# Side-chain recognition between a minibinder and holo-[acyl-carrier-protein] synthase

Target, bacterial holo-[acyl-carrier-protein] synthase: MIISAGVDLVEVERIQQALEDSRIGRRFRERVFTEKEILYCEKKRRGKYESYAGRFAAKEAVMKALGRGWGSKVRWLDIEVGRARSGKPEIVLHDKTAQLAEQLGIRRWALSITHTKEHGLAYVIAEGGKF

Starting minibinder, 75 residues: MREVVIYANAGDKPVRASGVLDGDILYISVFIFDKDGKQVMAAYMRIDVSMPDLRKNEIYAYKNGKLIAKEFKHE

Predicted complex (target, then binder):
């Protein structure tokens, strides 16, 4: 059963500018992305900023899908884009955000991350009930 | 067919989104506007929610009326 769905579109340049800002870039990176996400993105030979933008969009999409219940309790670092054994991206929730999703009856997330050089787009589907 | 609430965001731009579930296919439309209310982008997604891997789903996107769907690369 689909409980909610979130979609986010972000400009890659916005994310690149934030990451490369000499004053705030390190803080932005560390407050928004988990260590695993940073490691993945920084290892890429091409498309580093597209990968960051896709993850930013995925986190935004999750926050939107959850926001009706708890608003201010959803933190950037609680929403992690991991990778399944197949290589597909997946949503991993932590701490109070995982608890919020459970309270909303969400049992799993479907995630898609796509991008161009200019845009990152992510959608998520929050699923609950019997599977 | 039933409506599904879609929560959408595109930075600080106004956005309208809608979803319709028809069997196992979720259709999502997202419309993005500039500050003057002109539609500057649209994205359409056809999602088979029965599939375990969403990378096979279709995305069609338009920017200023031009189709750019083939420019999206799946992760």
């Amino acid at each position: 059963m689909i409980i909610s769905a979130g979609v986010d579109l972000v400009e890659v340049e916005r994310i690149q500018q934030a990451l490369e800002d000499s004053r705030i870039g390190r803080r932005f990176r560390e407050r928004v992305f988990t260590e695993k996400e940073i490691l993945y993105c920084e290892k890429k030979r091409r498309g580093k900023y597209e990968s960051y933008a896709g993850r930013f969009a995925a986190k935004e999409a999750v926050m939107k899908a959850l926001g009706r219940g708890w608003g201010s309790k959803v933190r950037w670092l609680d929403i992690e884009v991991g990778r399944a054994r197949s290589g597909k991206p997946e949503i991993v929730l932590h701490d109070k955000t995982a608890q919020l999703a459970e309270q909303l009856g969400i049992r799993r997330w479907a995630l898609s991350i796509t991008h161009t050089k200019e845009h990152g787009l992510a959608y998520v589907i929050a699923e609950g009930g019997k599977f | 067919m039933r409506e599904v609430v879609i929560y959408a965001n595109a930075g600080d731009k106004p956005v309208r989104a809608s979803g319709v579930l028809d069997g196992d296919i979720l259709y999502i439309s997202v419309f993005i506007f500039d500050k003057d209310g002109k539609q500057v982008m649209a994205a359409y997604m056809r999602i088979d929610v029965s599939m375990p891997d969403l990378r096979k789903n279709e995305i069609y996107a338009y920017k200023n009326g031009k189709l750019i769907a083939k420019e999206f690369k799946h992760e």

The site lay mainly on the target's β-strands. Binder Y7 and N9 paired backbone to backbone with target A5, V7 and L9, while the binder's sheet covered target V7, L9, L121, Y123 and I125. The binder loop around position 54 lay near target K88, and the binder's tail, F72 to E75, followed target I113 to T116.

All structures and binding effects described here were computed, and none was measured. Each round mutated the best design so far, called the reference.

## 1. R55A and E75A

This pair of mutations was predicted to destabilize the complex severely. In the starting design, binder R55 had rested against target K88, close to the like charge of target R83. Binder E75 had formed salt bridges with target R55 and R83 and hydrogen bonds with target S51 and the I113 backbone. The variant could not be placed reliably, and neither truncation could be blamed alone.

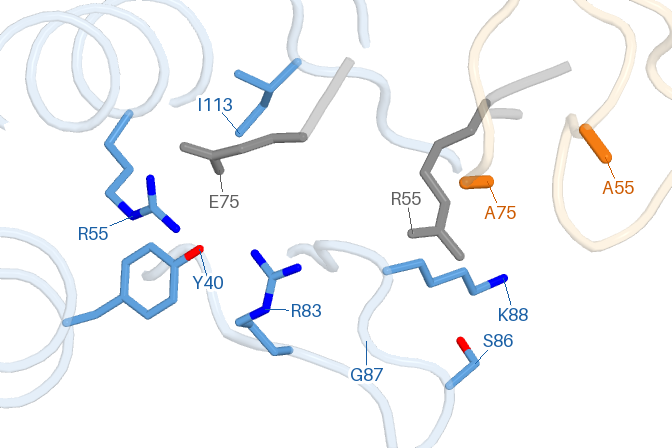
Binder R55A and E75A, laid onto the earlier pose near target R55, R83, K88 and I113, with old side chains gray, new ones orange and target residues blue. Dashes in these pictures mark polar contacts in a single prediction; the discussion ignores those that don't recur across predictions.

## 2. F72H and K73S

The variant came out far behind in the prediction. Binder F72 had nestled among target T114, H115, T116 and L121, while binder K73 had paired with the backbone of target H115. No dependable binding arrangement remained. The more polar histidine may have been a poor substitute for the phenyl ring, although the serine could have contributed.

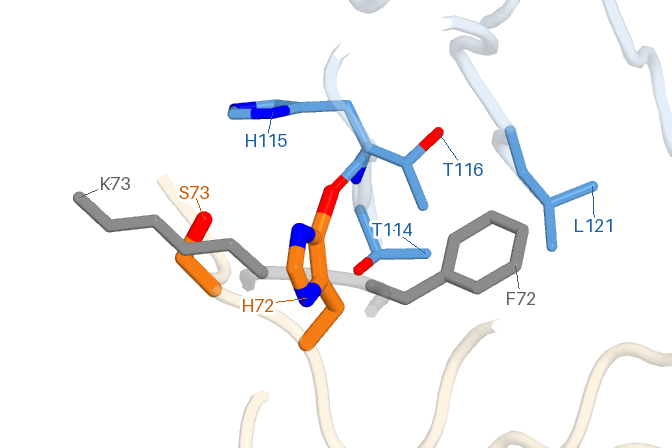
Binder F72H and K73S beside target T114, H115, T116 and L121.

## 3. A10L

On its own, A10L was predicted to be strongly deleterious. Binder A10, in the loop after the first strand, had only grazed target D8 and L9, yet with leucine the binder's placement became uncertain. A larger side chain probably could not fit so close to the paired strands.

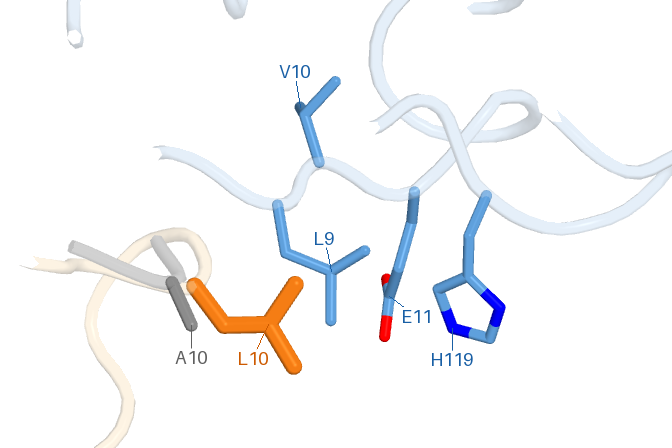
Binder A10L with target L9, V10, E11 and H119.

## 4. L54V and F72V

Together these mutations were predicted to destabilize the complex. Binder L54 had lain against target A110, L111, S112 and Y123, and binder F72 against the patch around target T114. Neither valine kept a persistent contact, and binder K73 lost its backbone hydrogen bond to target H115. This suggested that the ring at 72 helped seat the tail, though its effect was not isolated.

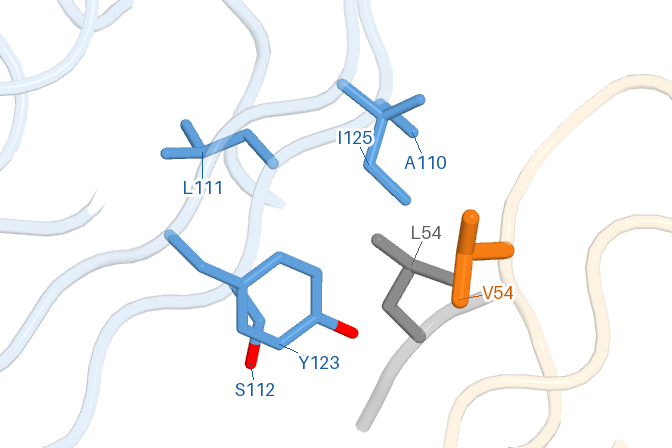
Binder L54V near target A110, L111, S112 and Y123.

## 5. V5P

Proline at position 5 was predicted to stabilize the complex greatly. Just ahead of the first strand, binder V5 had made only glancing contact with target S4 and A5. The proline settled against target S4 and formed a backbone hydrogen bond with target A5, necessarily as the acceptor, since proline lacks an amide hydrogen. Binder V4 also reached target S4, while binder L54 lost target Y123.

Proline's ring restricts the backbone and may have held this segment in a shape suited to pairing. The variant became the reference.

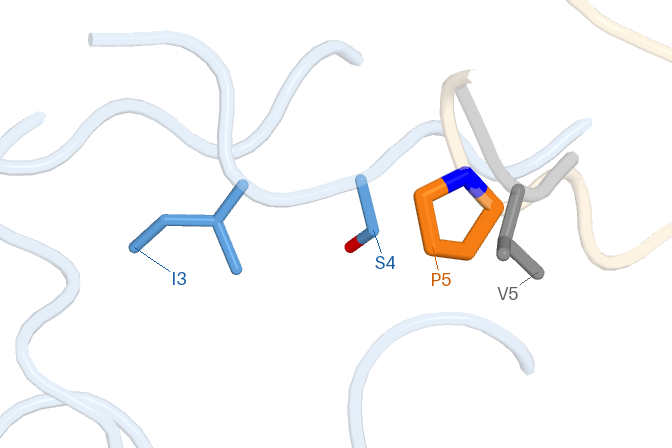
Binder V5P alongside target I3 and S4.

## 6. I6V and P52D

This combination came out ahead in the prediction, and both mutations were carried forward. Binder V6, like the isoleucine, only brushed target A5 and V7, and binder D52 kept the loop's backbone hydrogen bond to target K88. Elsewhere, binder K13 gained a salt bridge with target E11 and binder L54 gained target S112 and Y123, while binder Y7 and M45 lost some packing. An acidic residue may have suited the basic surroundings of target K88, but the credit could not be divided.

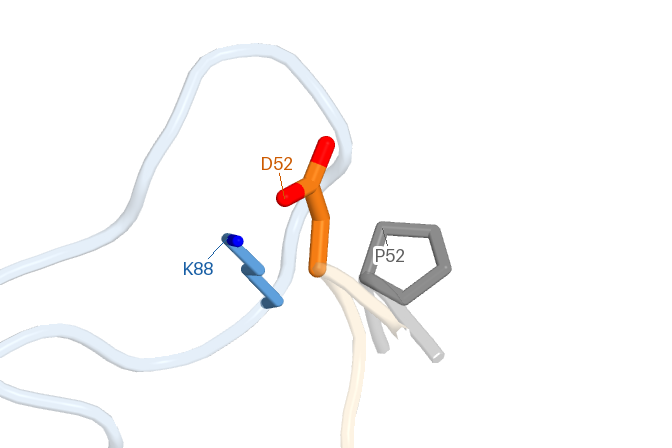
Binder P52D next to target K88.

## 7. A8T and L54Y

The prediction put this variant far behind. Binder A8 had scarcely met target V7, whereas threonine pressed against it and hydrogen-bonded to its backbone. Binder Y54 kept target A110, reached I125 and hydrogen-bonded to E127. However, binder N9 lost its backbone pairing with target V7 and L9 and its hydrogen bond to target D8. The disrupted pairing plausibly outweighed the new contacts.

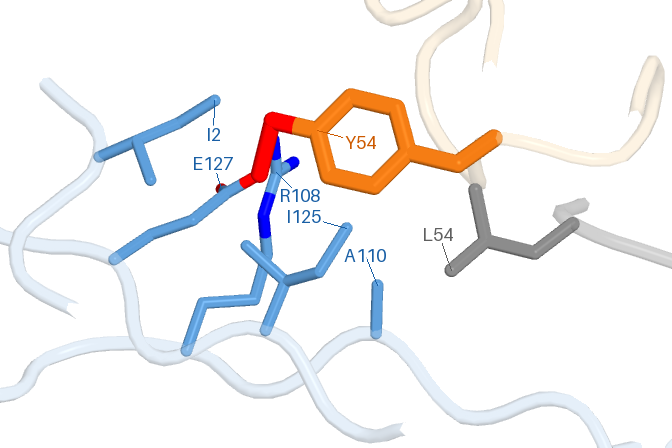
Binder L54Y near target A110, I125 and E127, with the old binder laid onto the new pose.

## 8. F72E and H74Y

These tail mutations were predicted to be highly deleterious. Binder E72 left the phenylalanine's patch for a salt bridge with target K88 and a hydrogen bond to target S112. Binder Y74 lay against target G87 and K88, whereas the histidine had touched T114. The tail had rearranged, and its new polar contacts apparently did not repay the lost aromatic packing.

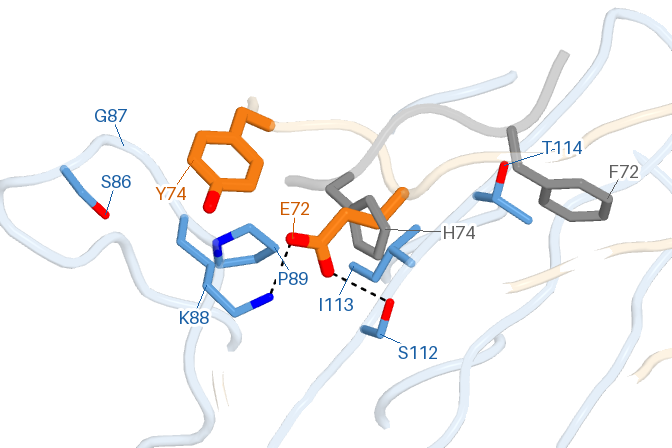
Binder F72E and H74Y near target G87, K88, S112 and T114, with the old binder superposed on the new pose.

## 9. L54S and E75R

The pair was predicted to be about neutral and was not kept. Binder S54 had no lasting target contact. Binder E75 had engaged target Y40, R55 and I113, whereas the arginine formed a salt bridge with target E127 and a backbone hydrogen bond to target K88. These contacts, with others gained by binder N57 and I59 at target Y123, may have offset the losses.

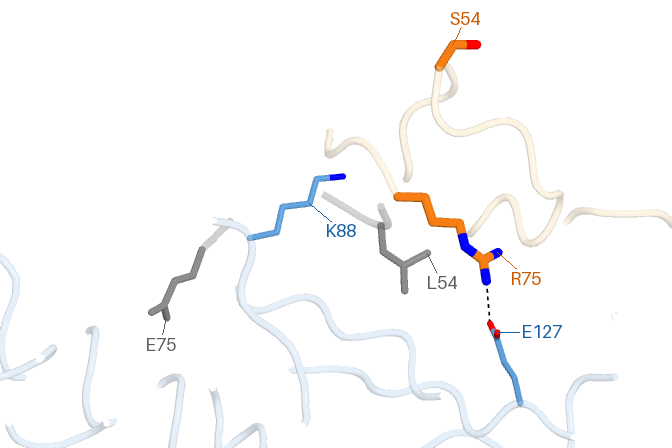
Binder L54S and E75R with target K88 and E127, the old binder laid onto the new pose.

## 10. H74I and E75R

With H74I as its partner, E75R came out behind in the prediction. Binder position 74 lost target T114, and this time the arginine found nothing to replace the glutamate's contacts. The contrast with round 9 suggested that reversing this charge was tolerable only when the tail could settle elsewhere.

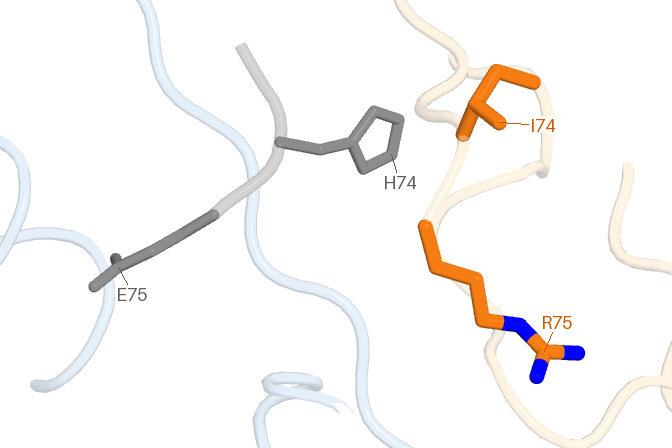
Binder H74I and E75R, with the old binder laid onto the new pose and no target residue near enough to draw.

## 11. R55L

Leucine at binder position 55 was predicted to destabilize the complex. The arginine had leaned on target K88 and hydrogen-bonded to the backbone of target G87, and leucine maintained neither interaction. The long, polar side chain seemed to be worth more than any repulsion from nearby target R83.

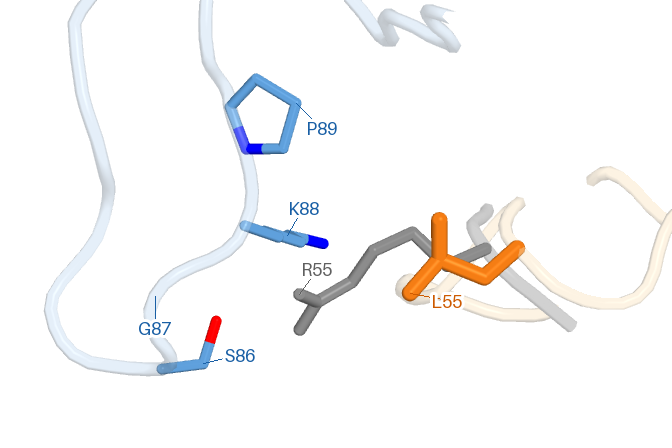
Binder R55L beside target S86, G87, K88 and P89.

## 12. I59V and K73F

This variant came out roughly level in the prediction, leaving the reference unchanged. On the fifth strand, binder V59 kept target L121 but no longer reached T114. Binder F73 preserved the backbone hydrogen bond to target H115, an interaction that evidently did not require lysine.

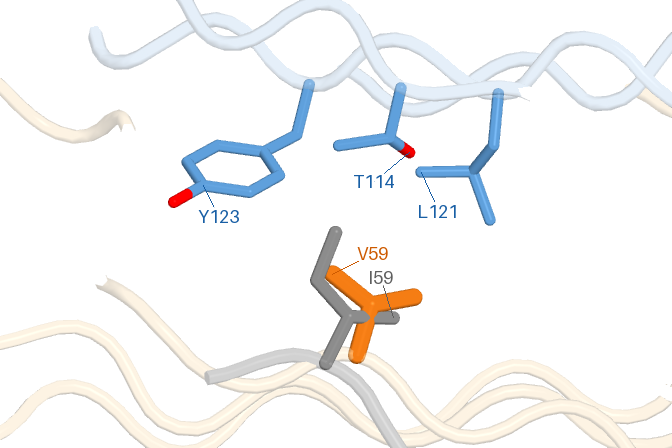
Binder I59V with target T114, L121 and Y123.

## 13. M41A and K73L

The combined change was predicted to be deleterious. On the fourth strand, binder M41 had covered target L9 and H119, and alanine reached neither. Binder L73 lay against target H115 but lacked the earlier backbone hydrogen bond. Either the lost nonpolar cover or the altered tail could have been responsible.

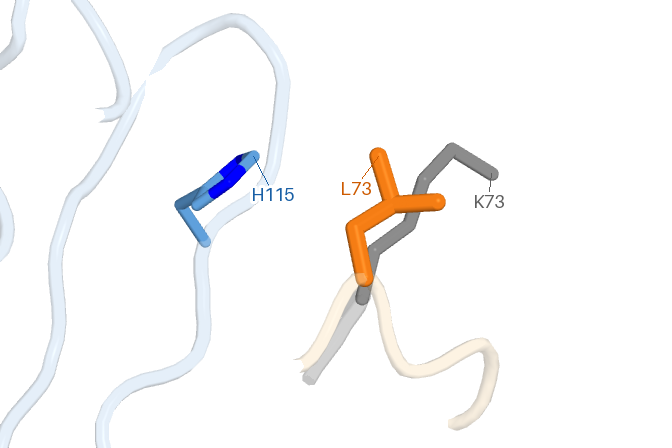
Binder K73L next to target H115.

## 14. K63E

This charge reversal was predicted to be essentially neutral and was not adopted. On the fifth strand, binder K63 had formed a salt bridge with target E118, and glutamate put a like charge there instead. The bridge apparently contributed little, as is common when water screens an ion pair.

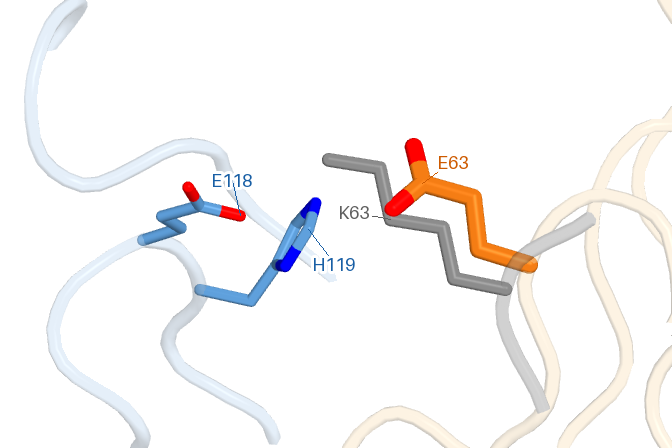
Binder K63E near target E118 and H119.

## 15. R2W and R55Q

The variant fell behind the reference in the prediction. Binder R2 had hydrogen-bonded to the backbone of target I2, while tryptophan found no consistent partner. Binder Q55 gave up target G87 and K88 and merely skimmed P89. The result agreed with round 11 in favoring arginine at 55, although R2W may have added to the cost.

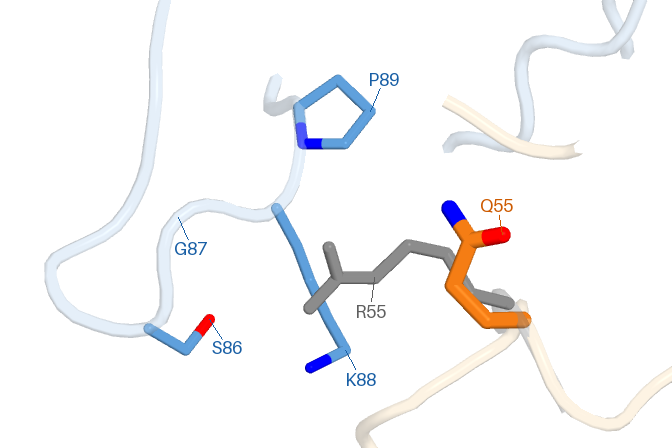
Binder R55Q alongside target G87, K88 and P89.

## 16. P5I and A10V

These mutations were predicted to destabilize the complex markedly. Binder I5 retained the backbone hydrogen bond to target A5, and binder V10 made closer contact with target L9 than alanine had, so the local contacts did not explain the result. Rounds 3 and 5 pointed to added bulk at 10 and the loss of proline's rigidity as possible causes.

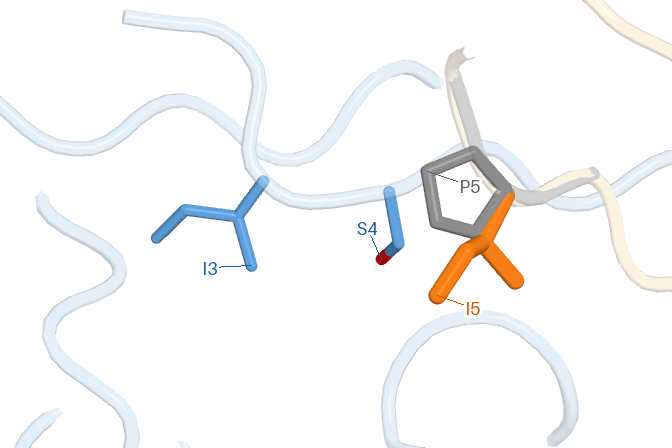
Binder P5I beside target I3 and S4.

## 17. I28R

Arginine at position 28 came out far behind in the prediction. On the third strand, binder I28 had only lightly touched target A5 and V7 in the reference, but it faced a nonpolar part of the site. The variant had no credible docked position, probably because a long, charged side chain would have been buried there.

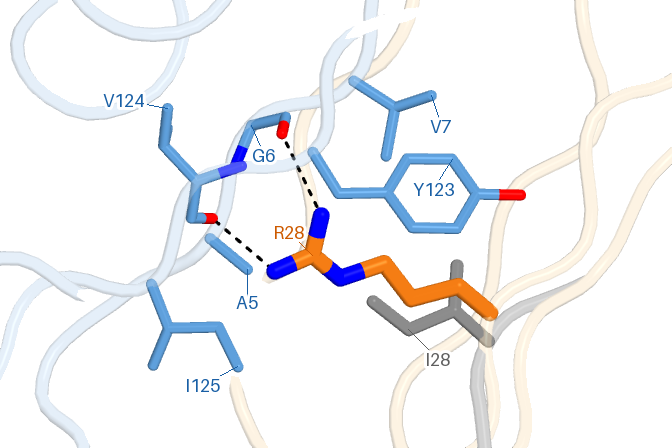
Binder I28R with target A5, V7, Y123 and I125.

## 18. L54G

Removing this side chain was predicted to be close to neutral, and the reference stood. Binder G54 kept only faint contact with target S112 and Y123. Meanwhile binder M45 gained target V7, and binder N57 hydrogen-bonded to target Y123. Despite its broad packing, the leucine appeared dispensable.

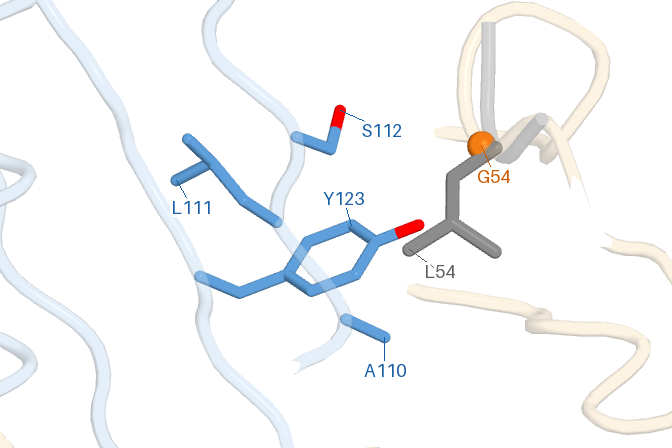
Binder L54G near target A110, L111, S112 and Y123.

## 19. A61L and K63R

These fifth-strand mutations were predicted to be beneficial, and the variant became the reference. Binder A61 had made no sustained contact, whereas leucine reached target L9 and H119, the latter no longer touched by binder M41. Binder R63 preserved the salt bridge with target E118. Since position 63 had tolerated charge reversal, the added nonpolar packing was the likelier cause, although A61L was not tested alone.

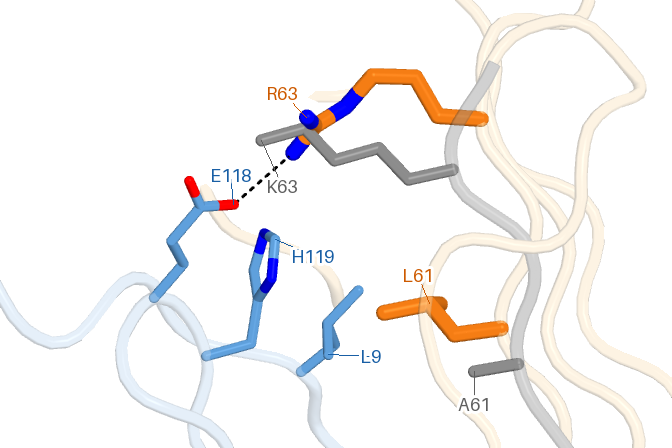
Binder A61L and K63R beside target L9, E118 and H119.

## The best design and what the site favored

The best design carried V5P, I6V, P52D, A61L and K63R. It came out far ahead of the start in the prediction, with a confidently modelled interface.

Final sequence: MREVPVYANAGDKPVRASGVLDGDILYISVFIFDKDGKQVMAAYMRIDVSMDDLRKNEIYLYRNGKLIAKEFKHE

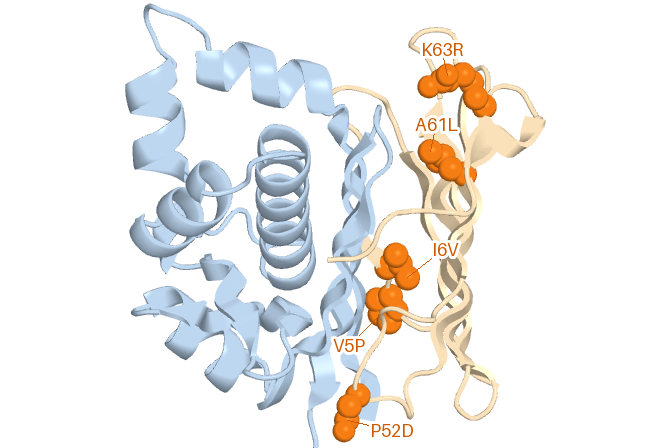
The whole final complex, with the target pale blue, the binder pale orange and side chains that differ from the start as orange spheres.

The predictions favored a binder that paired with target A5 to L9 through the backbone of positions 5, 7 and 9, with proline at 5 and a small residue at 10. Beside that strand they favored a nonpolar face, with binder I28, V30 and M45 over target V7, binder M41 and L61 over target L9, and binder L26, I47 and I59 over target L121, Y123 and I125.

At the edges, the preferred design placed binder R55 against target K88 and binder D52 in a salt bridge with target R108. Its tail set the aromatic F72 on target T114 to T116, the backbone of position 73 against target H115, and the acidic E75 near target R55 and R83, although evidence for the tail came only from paired mutations. Binder position 54 tolerated glycine, and 63 accepted either charge.

The predictions disfavored bulk at binder position 10, a charged side chain at 28, and every variant that replaced binder R55 or F72. They also weighed against new side-chain contacts that came at the expense of backbone pairing with target V7 and L9.